Target, a hybrid sensor histidine kinase/response regulator from Xanthomonadaceae (possibly a single domain of it): MPIAVPPFPRATGDAAAAIRARDWRGTVLGEPAQWPVALRCALELMLNSPESMYLVRGPELVFFHNDAYAPILGPRLHGAIGQPLRVLWADA

Starting antibody Fv: VH: EVQLVESGGGLVQPGGSLRLSCAASGFDVEDSEMHWVRQAPGKGLEWVAYIHLSFDGTSYADSVKGRFTISADTSKNTAYLQMNSLRAEDTAVYYCARLVHPPFLARAYWGQGTLVTVSS VL: DIQMTQSPSSLSASVGDRVTITCRASQSNKNALAWYQQKPGKAPKLLIYSASNLQSGVPSRFSGSRSGTDFTLTISSLQPEDFATYYCQQRGVSSITFGQGTKVEIK

Predicted complex (target, then binder):
């Protein structure tokens, strides 16, 4: 019998929704249910912060951001969650 | 070295059309956040539009939405601004710019500008 | 859309003066704010990004700060080459807004 898993992240907003909507299967981080508690907690704190913030994870620097950070991404905003940092800023 | 060279400015009647070009060298337009910014004579700066081809991202200022189209051609490494239904208030020097702001640096390169005059 | 109010619109100052220019934005987002310098007949030059980070090659007399939604550009000791017009710029999610500019003139 499967146990209902609370949605992750619980935060509201577009960035949180993008994390929930992304297909994490086959990614270097794997599915969110398997992520370390420390990562999940850090993401919830970032997503609930009013300050412009981003977070990167692992040797590929997998990218996460909150809604206040969206203006910095500009045209990169769609699909930014889960991309390696070097891909987002290849032009820099 | 990075260079941006605008061209295509000139005198046009209200309701007319004009296409501005921004020829780039020293970087790939396809992978860059490219902007048009204009400045009416004696006035301040006004952002017009941006494009990033790789992310399929475009956006326009409300003052030009529906009349102007930003585009880029990777084979010519050139960005464009197609301006239709021109009005007197569109008279300005138009700058092309490469503006990008990763977490730990910023790059800002501007062309020399090209003058567009909309007058009967 | 972001609303911005830059003040003053002009000021007169002498070489060596401390000059302060303010932009009030509708939202507090330090990473979205930049300061530009423009001299007559020239394209703008980036001075400060992310509200307080000095761009490479810009003299250390320039600094930026934020207090809530008030952003400040300071020139600690004005030099002859600093007489120019200054603009703040803020990024919204799909828009960019410039302040109306501040002209710094010789007293």
């Amino acid at each position: 019998m499967p146990i209902a898993v609370p949605p992750f992240p619980r935060a509201t907003g577009d960035a949180a929704a993008a994390i929930r909507a992304r297909d994490w299967r086959g990614t270097v981080l794997g599915e969110p249910a398997q992520w370390p508690v420390a990562l999940r907690c850090a993401l919830e704190l970032m997503l609930n912060s009013p300050e412009s913030m981003y977070l990167v994870r692992g040797p590929e620097l997998v990218f996460f951001h909150n809604d206040a950070y969206a203006p910095i991404l500009g045209p990169r905003l769609h699909g930014a969650i889960g991309q390696p940092l070097r891909v987002l800023w290849a032009d820099a | 070295e990075v260079q941006l060279v605008e061209s295509g400015g000139g005198l046009v009647q209200p309701g007319g059309s004009l296409r501005l070009s921004c020829a780039a060298s020293g970087f790939d337009v396809e992978d860059s956040e490219m902007h048009w910014v204009r400045q009416a004579p004696g006035k301040g700066l006004e952002w017009v539009a941006y494009i990033h081809l790789s992310f399929d991202g475009t956006s326009y200022a409300d003052s030009v939405k529906g009349r102007f189209t930003i585009s880029a051609d990777t084979s010519k490494n050139t960005a464009y601004l197609q301006m239709n239904s021109l009005r007197a208030e569109d008279t300005a020097v138009y700058y092309c710019a490469r503006l990008v702001h990763p977490p730990f640096l910023a790059r800002a390169y501007w062309g020399q500008g090209t003058l567009v005059t909309v007058s009967s | 859309d972001i609303q911005m109010t830059q003040s003053p619109s002009s000021l007169s100052a002498s070489v060596g003066d401390r000059v302060t220019i303010t932009c009030r934005a509708s939202q507090s987002n330090k990473n979205a704010l930049a300061w530009y310098q423009q001299k007559p007949g020239k394209a703008p030059k980036l001075l400060i990004y992310s509200a307080s980070n000095l761009q490479s090659g810009v003299p250390s007399r320039f600094s930026g700060s934020r207090s809530g939604t008030d952003f400040t550009l300071t020139i600690s000791s004005l030099q002859p080459e600093d007489f120019a017009t200054y603009y703040c710029q803020q990024r919204g999610v799909s828009s960019i807004t410039f302040g109306q500019g501040t002209k710094v003139e010789i007293k």

The site combined helical residues, including Tyr69, Pro71, Ile72 and Leu88, with strand residue Tyr54 and loop residues such as Ser52, Pro75, Arg76 and Trp89. Target residues have no prefix, while H: and L: mark the binder's heavy and light chains, each numbered sequentially. All structures and outcomes described here came from a structural model and are plausible but untested predictions.

At the start, heavy-chain CDRs H1 and H2 covered Pro75 and Arg76, and CDR-H3 lay against Trp89. The light chain met Glu51, Ser52, Pro71 and Ile72. Each variant was built on the working design, the best up to that point, and compared with it.

The first variant swapped H:Asp31 to Tyr and L:Ala51 to Gly, and was predicted to impair binding. In CDR-H1, either side chain only grazed Asp91, and the CDR-L2 position made no lasting contact. Elsewhere, L:Asn31 lost its packing and backbone hydrogen bond with Ser52, and the salt bridge from framework residue L:Arg66 to Glu51 broke. Those losses may explain the result, but could not be traced to either swap.

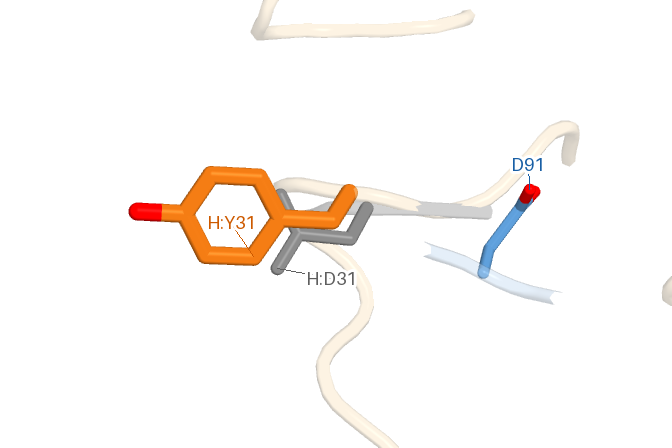
H:Asp31 to Tyr beside Asp91, with the old side chain gray, the new one orange and the target blue. Here and below, any dashes link polar atoms that lie close in one sampled model; some don't hold up in repeat predictions, and the text doesn't count them.

Pairing H:Asp31 to Tyr with H:Pro102 to Leu gave what was expected to be a much weaker binder. H:Pro102, in CDR-H3, had rested on Trp89 and Ala92, and the variant could not be placed reliably on the target. Leucine may have been too bulky there, though it was not tested alone.

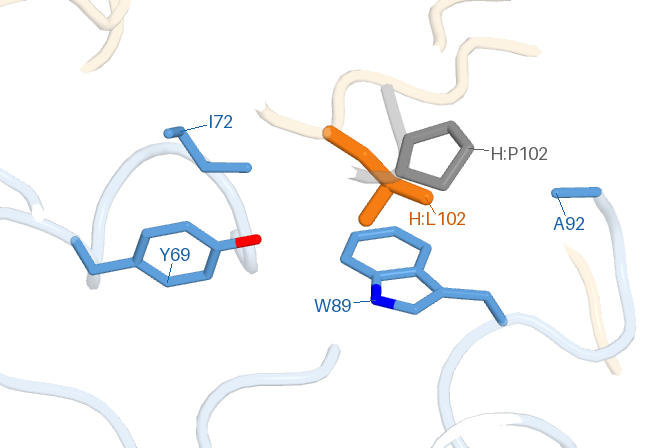
H:Pro102 to Leu, shown with Tyr69, Ile72, Trp89 and Ala92.

H:Tyr50 to Val, in CDR-H2, was predicted to impair binding. The tyrosine had covered Gly74 and Pro75, whereas valine reached only Pro75. New contacts from H:Ser32 and H:Arg98 to Asp91 and from H:His52 to Arg76 did not compensate, and L:Arg66 again lost Glu51. A broad ring probably suited this stretch of loop better than a short, branched side chain.

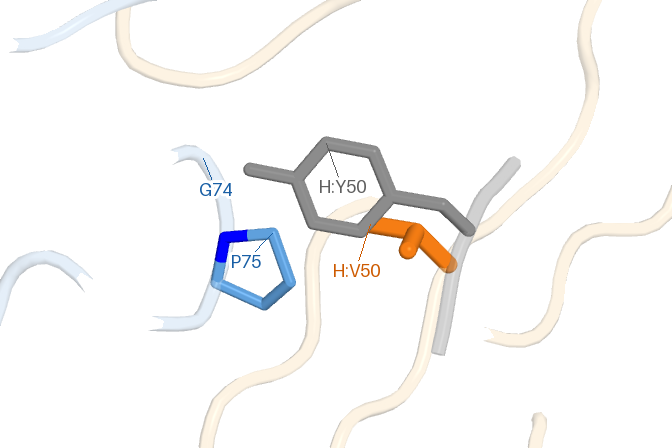
H:Tyr50 to Val next to Gly74 and Pro75.

With L:Arg91 to Tyr, binding was predicted to be severely impaired. This CDR-L3 arginine had both lain against Pro71 and hydrogen-bonded to its backbone, and no dependable binding mode emerged without it. A rigid ring probably could not do both jobs the way a long, flexible side chain with a donor tip could.

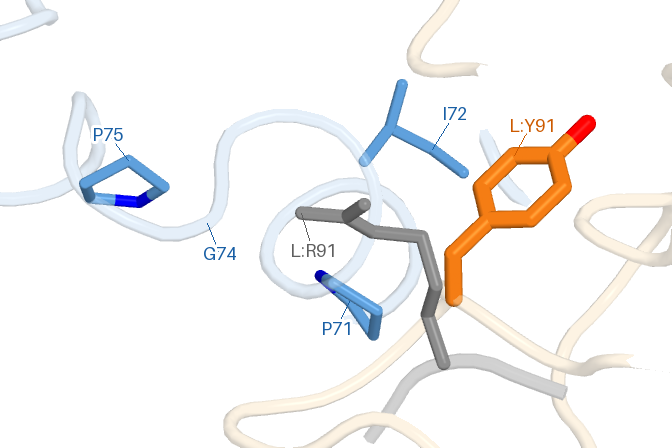
L:Arg91 to Tyr, overlaid on the earlier design's pose, with Pro71, Ile72, Gly74 and Pro75.

H:Pro102 to Ala together with L:Leu33 to Phe was predicted to improve binding, and this became the working design. Alanine kept the Trp89 contact but gave up Ala92, and H:Val100 came off Trp89. The CDR-L1 swap made no stable contact itself, yet nearby L:Asn29 gained a hydrogen bond to Ser52 and L:Ala32 settled against Ile72. The phenylalanine may have repositioned its loop, or the alanine relaxed CDR-H3; their contributions were not separated.

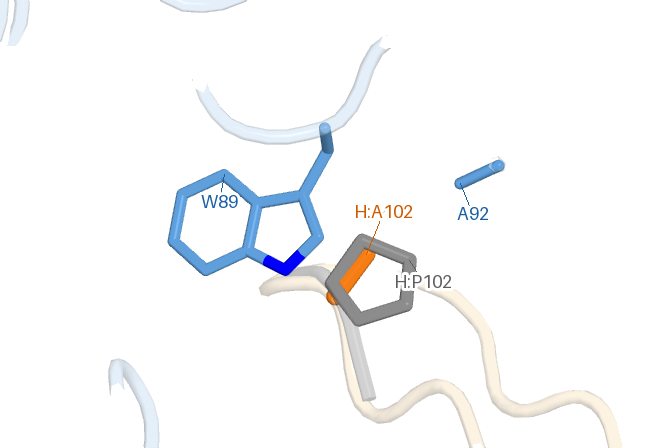
H:Pro102 to Ala beside Trp89 and Ala92.

The next variant carried H:Ser32 to Asn and H:Val100 to Arg, and was expected to be a far weaker binder. The serine had only brushed Asp91, while the valine had sat against Asp91 and Ala92. Arginine might have paired with the aspartate, but the modelled complex became uncertain, perhaps because the larger side chains crowded this spot.

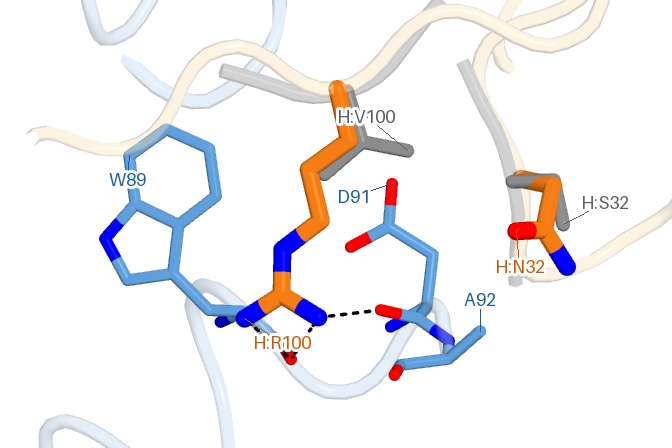
H:Val100 to Arg and H:Ser32 to Asn, with Trp89, Asp91 and Ala92.

H:Asp31 to His plus L:Val93 to Leu left predicted binding about the same, and neither was kept. Histidine remained at the fringe of Asp91, and in CDR-L3 the leucine contacted Ala70 where valine had contacted Pro71. H:Pro103 gained Leu85, while H:Glu33 lost a backbone hydrogen bond to Asp91. These exchanges appeared to cancel out.

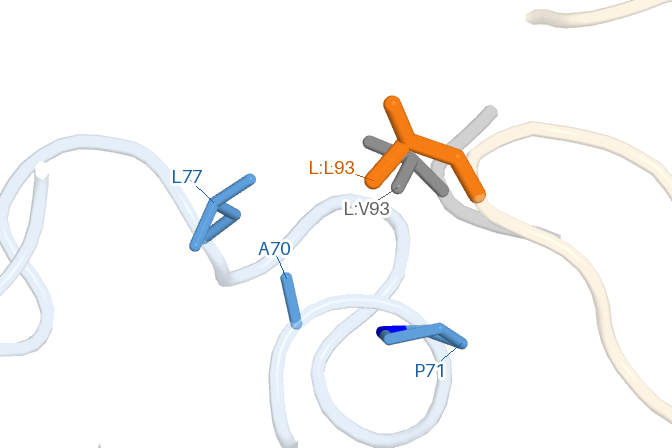
L:Val93 to Leu, shown with Ala70, Pro71 and Leu77.

Swapping H:Phe55 to Tyr and L:Val93 to Pro was predicted to impair binding greatly. The CDR-H2 phenylalanine had packed against Arg76 and Leu88; tyrosine lay on Pro75 and Arg76 and hydrogen-bonded to the Leu88 backbone instead. Proline still met Pro71. H:Glu33 lost its backbone bond to Asp91, although L:Arg91 also moved away from the like-charged Arg76. These modest shifts did not explain so large a drop.

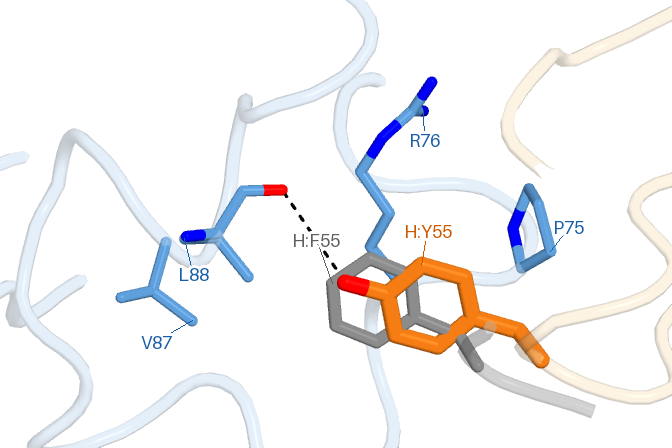
H:Phe55 to Tyr among Pro75, Arg76, Val87 and Leu88.

L:Gly92 to Trp produced what was expected to be a weaker binder. Despite its size, the tryptophan made little more contact with Pro71 than glycine had. H:His101 gained Ile72, but L:Asn29 lost its hydrogen bond to Ser52. The ring seemed to disturb the light-chain loops without finding a surface of its own.

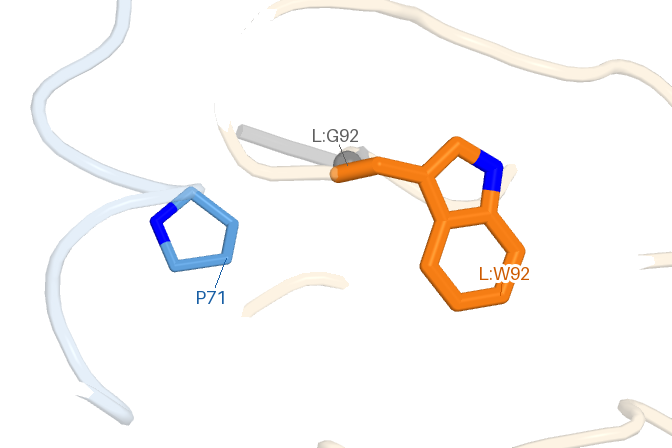
L:Gly92 to Trp near Pro71.

H:Asp31 to Tyr, this time with the reversal H:Ala102 to Pro, was predicted to impair binding. The tyrosine again only skimmed Asp91. Proline recovered Ala92 and H:Val100 returned to Trp89, but L:Ala32 left Ile72 even with L:Phe33 still present. This hinted that alanine in CDR-H3 helped the light chain seat, although the tyrosine could also have been responsible.

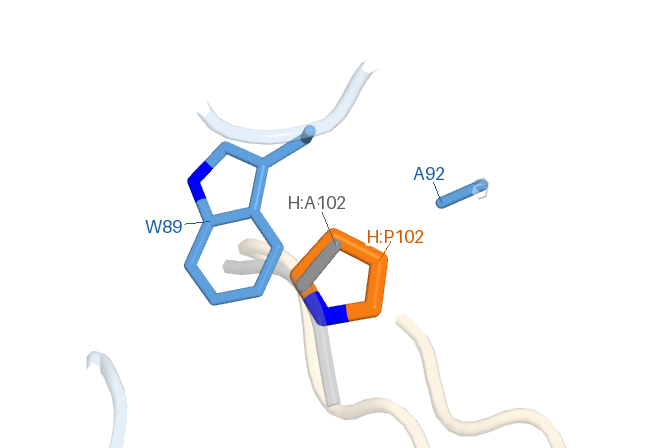
H:Ala102 to Pro against Trp89 and Ala92.

A single CDR-L1 swap, L:Asn31 to Leu, was predicted to improve binding and was carried forward. Asparagine had touched Ile72 and hydrogen-bonded to the side chain and backbone of Ser52. Leucine gave up that bonding and packed against Ser52, Tyr69 and Ile72. H:Pro103 also gained Leu85, while L:Val93 slipped off Pro71. Covering the nonpolar Tyr69 and Ile72 was probably worth more than polar bonds that water could also supply.

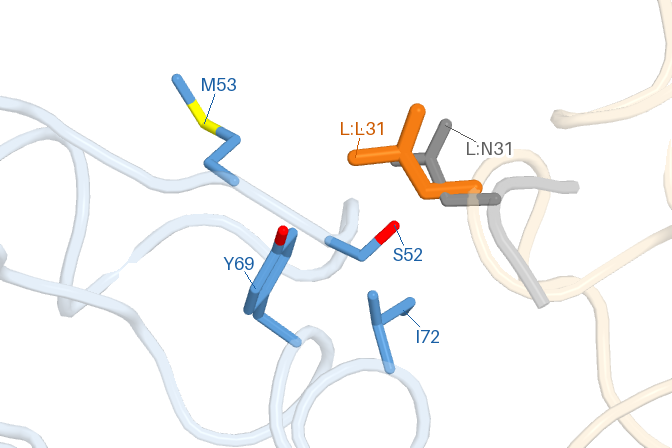
L:Asn31 to Leu, with Ser52, Met53, Tyr69 and Ile72.

After H:Glu33 to Lys and H:Phe55 to Val, the antibody was expected to be a much weaker binder. The CDR-H1 glutamate had lain on Pro75 and formed a salt bridge with Arg76, while the phenylalanine covered Arg76 and Leu88. The variant had no well-defined position on the target. Charge repulsion from lysine and the loss of the ring were both plausible causes.

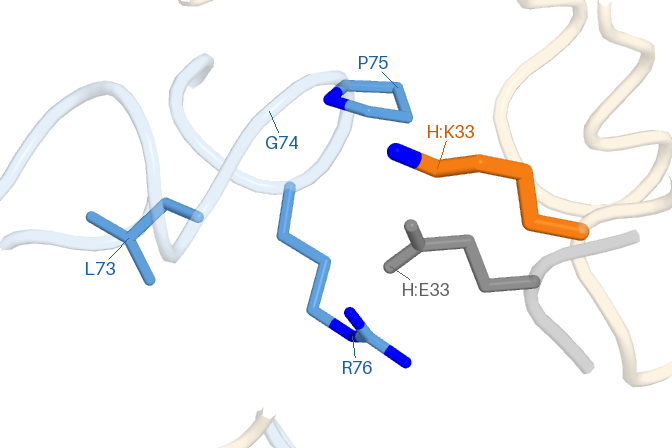
H:Glu33 to Lys beside Leu73, Gly74, Pro75 and Arg76.

L:Ser94 to Asp made no appreciable difference to predicted binding and was not adopted. Neither residue at this CDR-L3 position held a contact with the target, so the added charge presumably had nothing to act on.

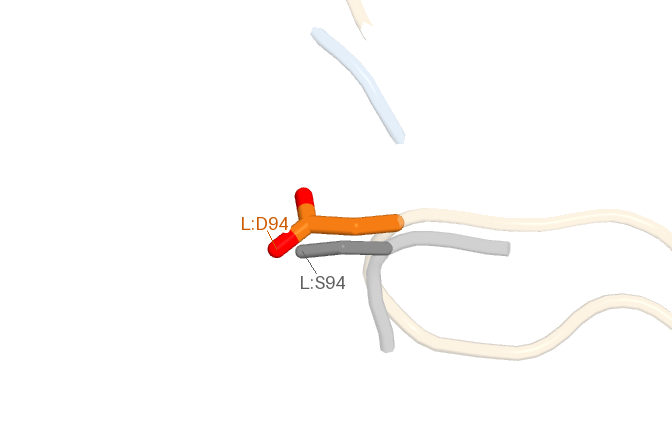
L:Ser94 to Asp, with no target residue close enough to draw.

Introducing H:Pro103 to Tyr and L:Ala32 to Phe was predicted to impair binding sharply. The proline had nestled among Tyr54, Leu85 and Trp89, and the alanine against Ile72. With both enlarged, the model could not settle on a complex. The small residues probably already filled the available room, though either swap alone might have caused the drop.

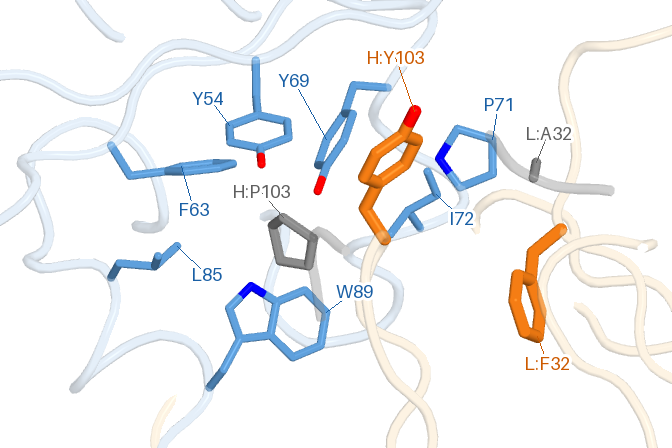
H:Pro103 to Tyr and L:Ala32 to Phe, with Tyr54, Phe63, Tyr69, Pro71, Ile72, Leu85 and Trp89.

L:Gly92 to Pro was expected to yield a far weaker binder. Like glycine, proline was only marginally in contact with Pro71. L:Val93 regained Pro71 and H:Leu105 lost Ala92, which hardly accounted for the result. Since tryptophan had also fared poorly here, CDR-L3 may have depended on glycine's small size or backbone freedom.

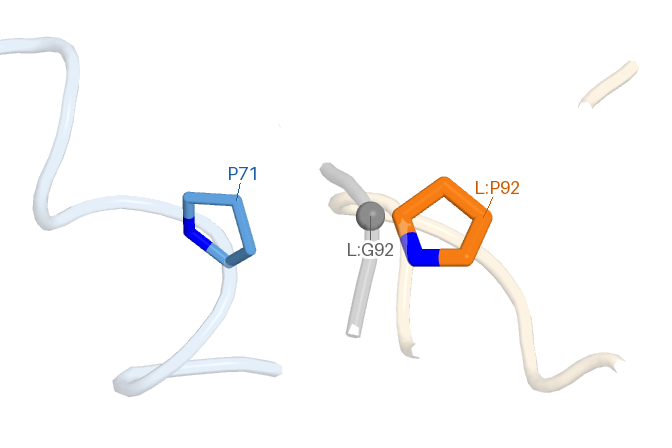
L:Gly92 to Pro next to Pro71.

Two CDR-H3 swaps, H:Val100 to Ile and H:Phe104 to Gly, were together predicted to improve binding, and both entered the working design. Valine had packed against Ala92, whereas isoleucine only grazed Asp91 and Ala92. Neither phenylalanine nor glycine had a lasting target contact. L:Val93 returned to Pro71 and H:Leu105 left Ala92. The contacts offered no clear explanation, although glycine may have let the loop sit more comfortably.

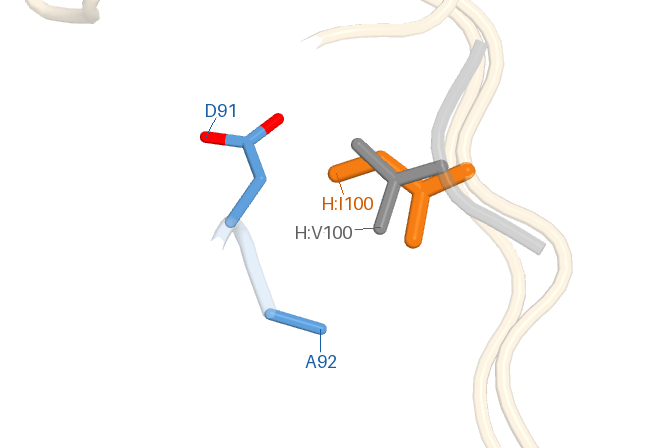
H:Val100 to Ile beside Asp91 and Ala92.

Combining H:Phe55 to Tyr with L:Arg91 to Leu was predicted to impair binding heavily. The phenylalanine had covered Pro75, Arg76 and Leu88, and the arginine had gripped Pro71 while lying close to Arg76. Leucine removed that like charge, but also the donor for the hydrogen bond to Pro71, and no trustworthy complex resulted. The drop echoed the earlier loss of L:Arg91, though the tyrosine may have shared in it.

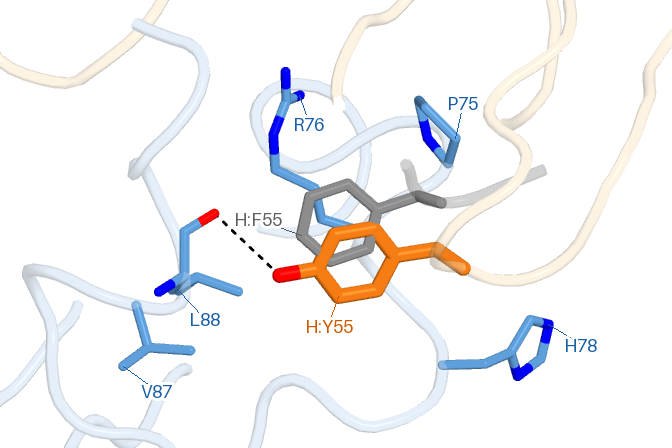
H:Phe55 to Tyr, shown with Pro75, Arg76, His78, Val87 and Leu88.

The best design overall carried H:Ile100, H:Ala102, H:Gly104, L:Leu31 and L:Phe33. It had a confidently modelled interface and was expected to be a far stronger binder than the starting antibody.

Final sequence: VH: EVQLVESGGGLVQPGGSLRLSCAASGFDVEDSEMHWVRQAPGKGLEWVAYIHLSFDGTSYADSVKGRFTISADTSKNTAYLQMNSLRAEDTAVYYCARLIHAPGLARAYWGQGTLVTVSS VL: DIQMTQSPSSLSASVGDRVTITCRASQSNKLAFAWYQQKPGKAPKLLIYSASNLQSGVPSRFSGSRSGTDFTLTISSLQPEDFATYYCQQRGVSSITFGQGTKVEIK

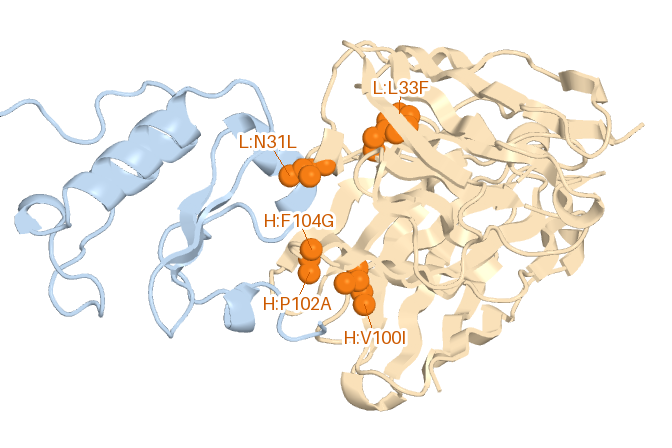
The whole final complex, with the target pale blue, the binder pale orange and side chains that differ from the start as orange spheres.

For this target, the predictions favored nonpolar cover over Tyr69 and Ile72, supplied by L:Leu31 and a small L:Ala32; the leucine was the only gain isolated by a single swap. Polar anchors flanked this patch: L:Asn29 to Ser52 and the Ala68 backbone, L:Arg66 to Glu51, and L:Arg91 to the Pro71 backbone, the last preferred despite nearby Arg76. Around Pro75 and Arg76, the favored arrangement was an acid at H:Glu33 and rings at H:Tyr50, H:His52 and H:Phe55. The Trp89 surface suited the compact H:Ala102 and H:Pro103, with H:Arg98 bonding to the Asp91 backbone nearby.

The predictions argued against replacing L:Arg91 or L:Gly92 and against shrinking H:Tyr50. On the weaker evidence of paired swaps, they also disfavored a positive charge at H:Glu33 or H:Ile100, tyrosine or valine at H:Phe55, and bulk at H:Ala102, H:Pro103 or L:Ala32. The peripheral H:Asp31 and L:Ser94 offered no predicted gain in the variants tried.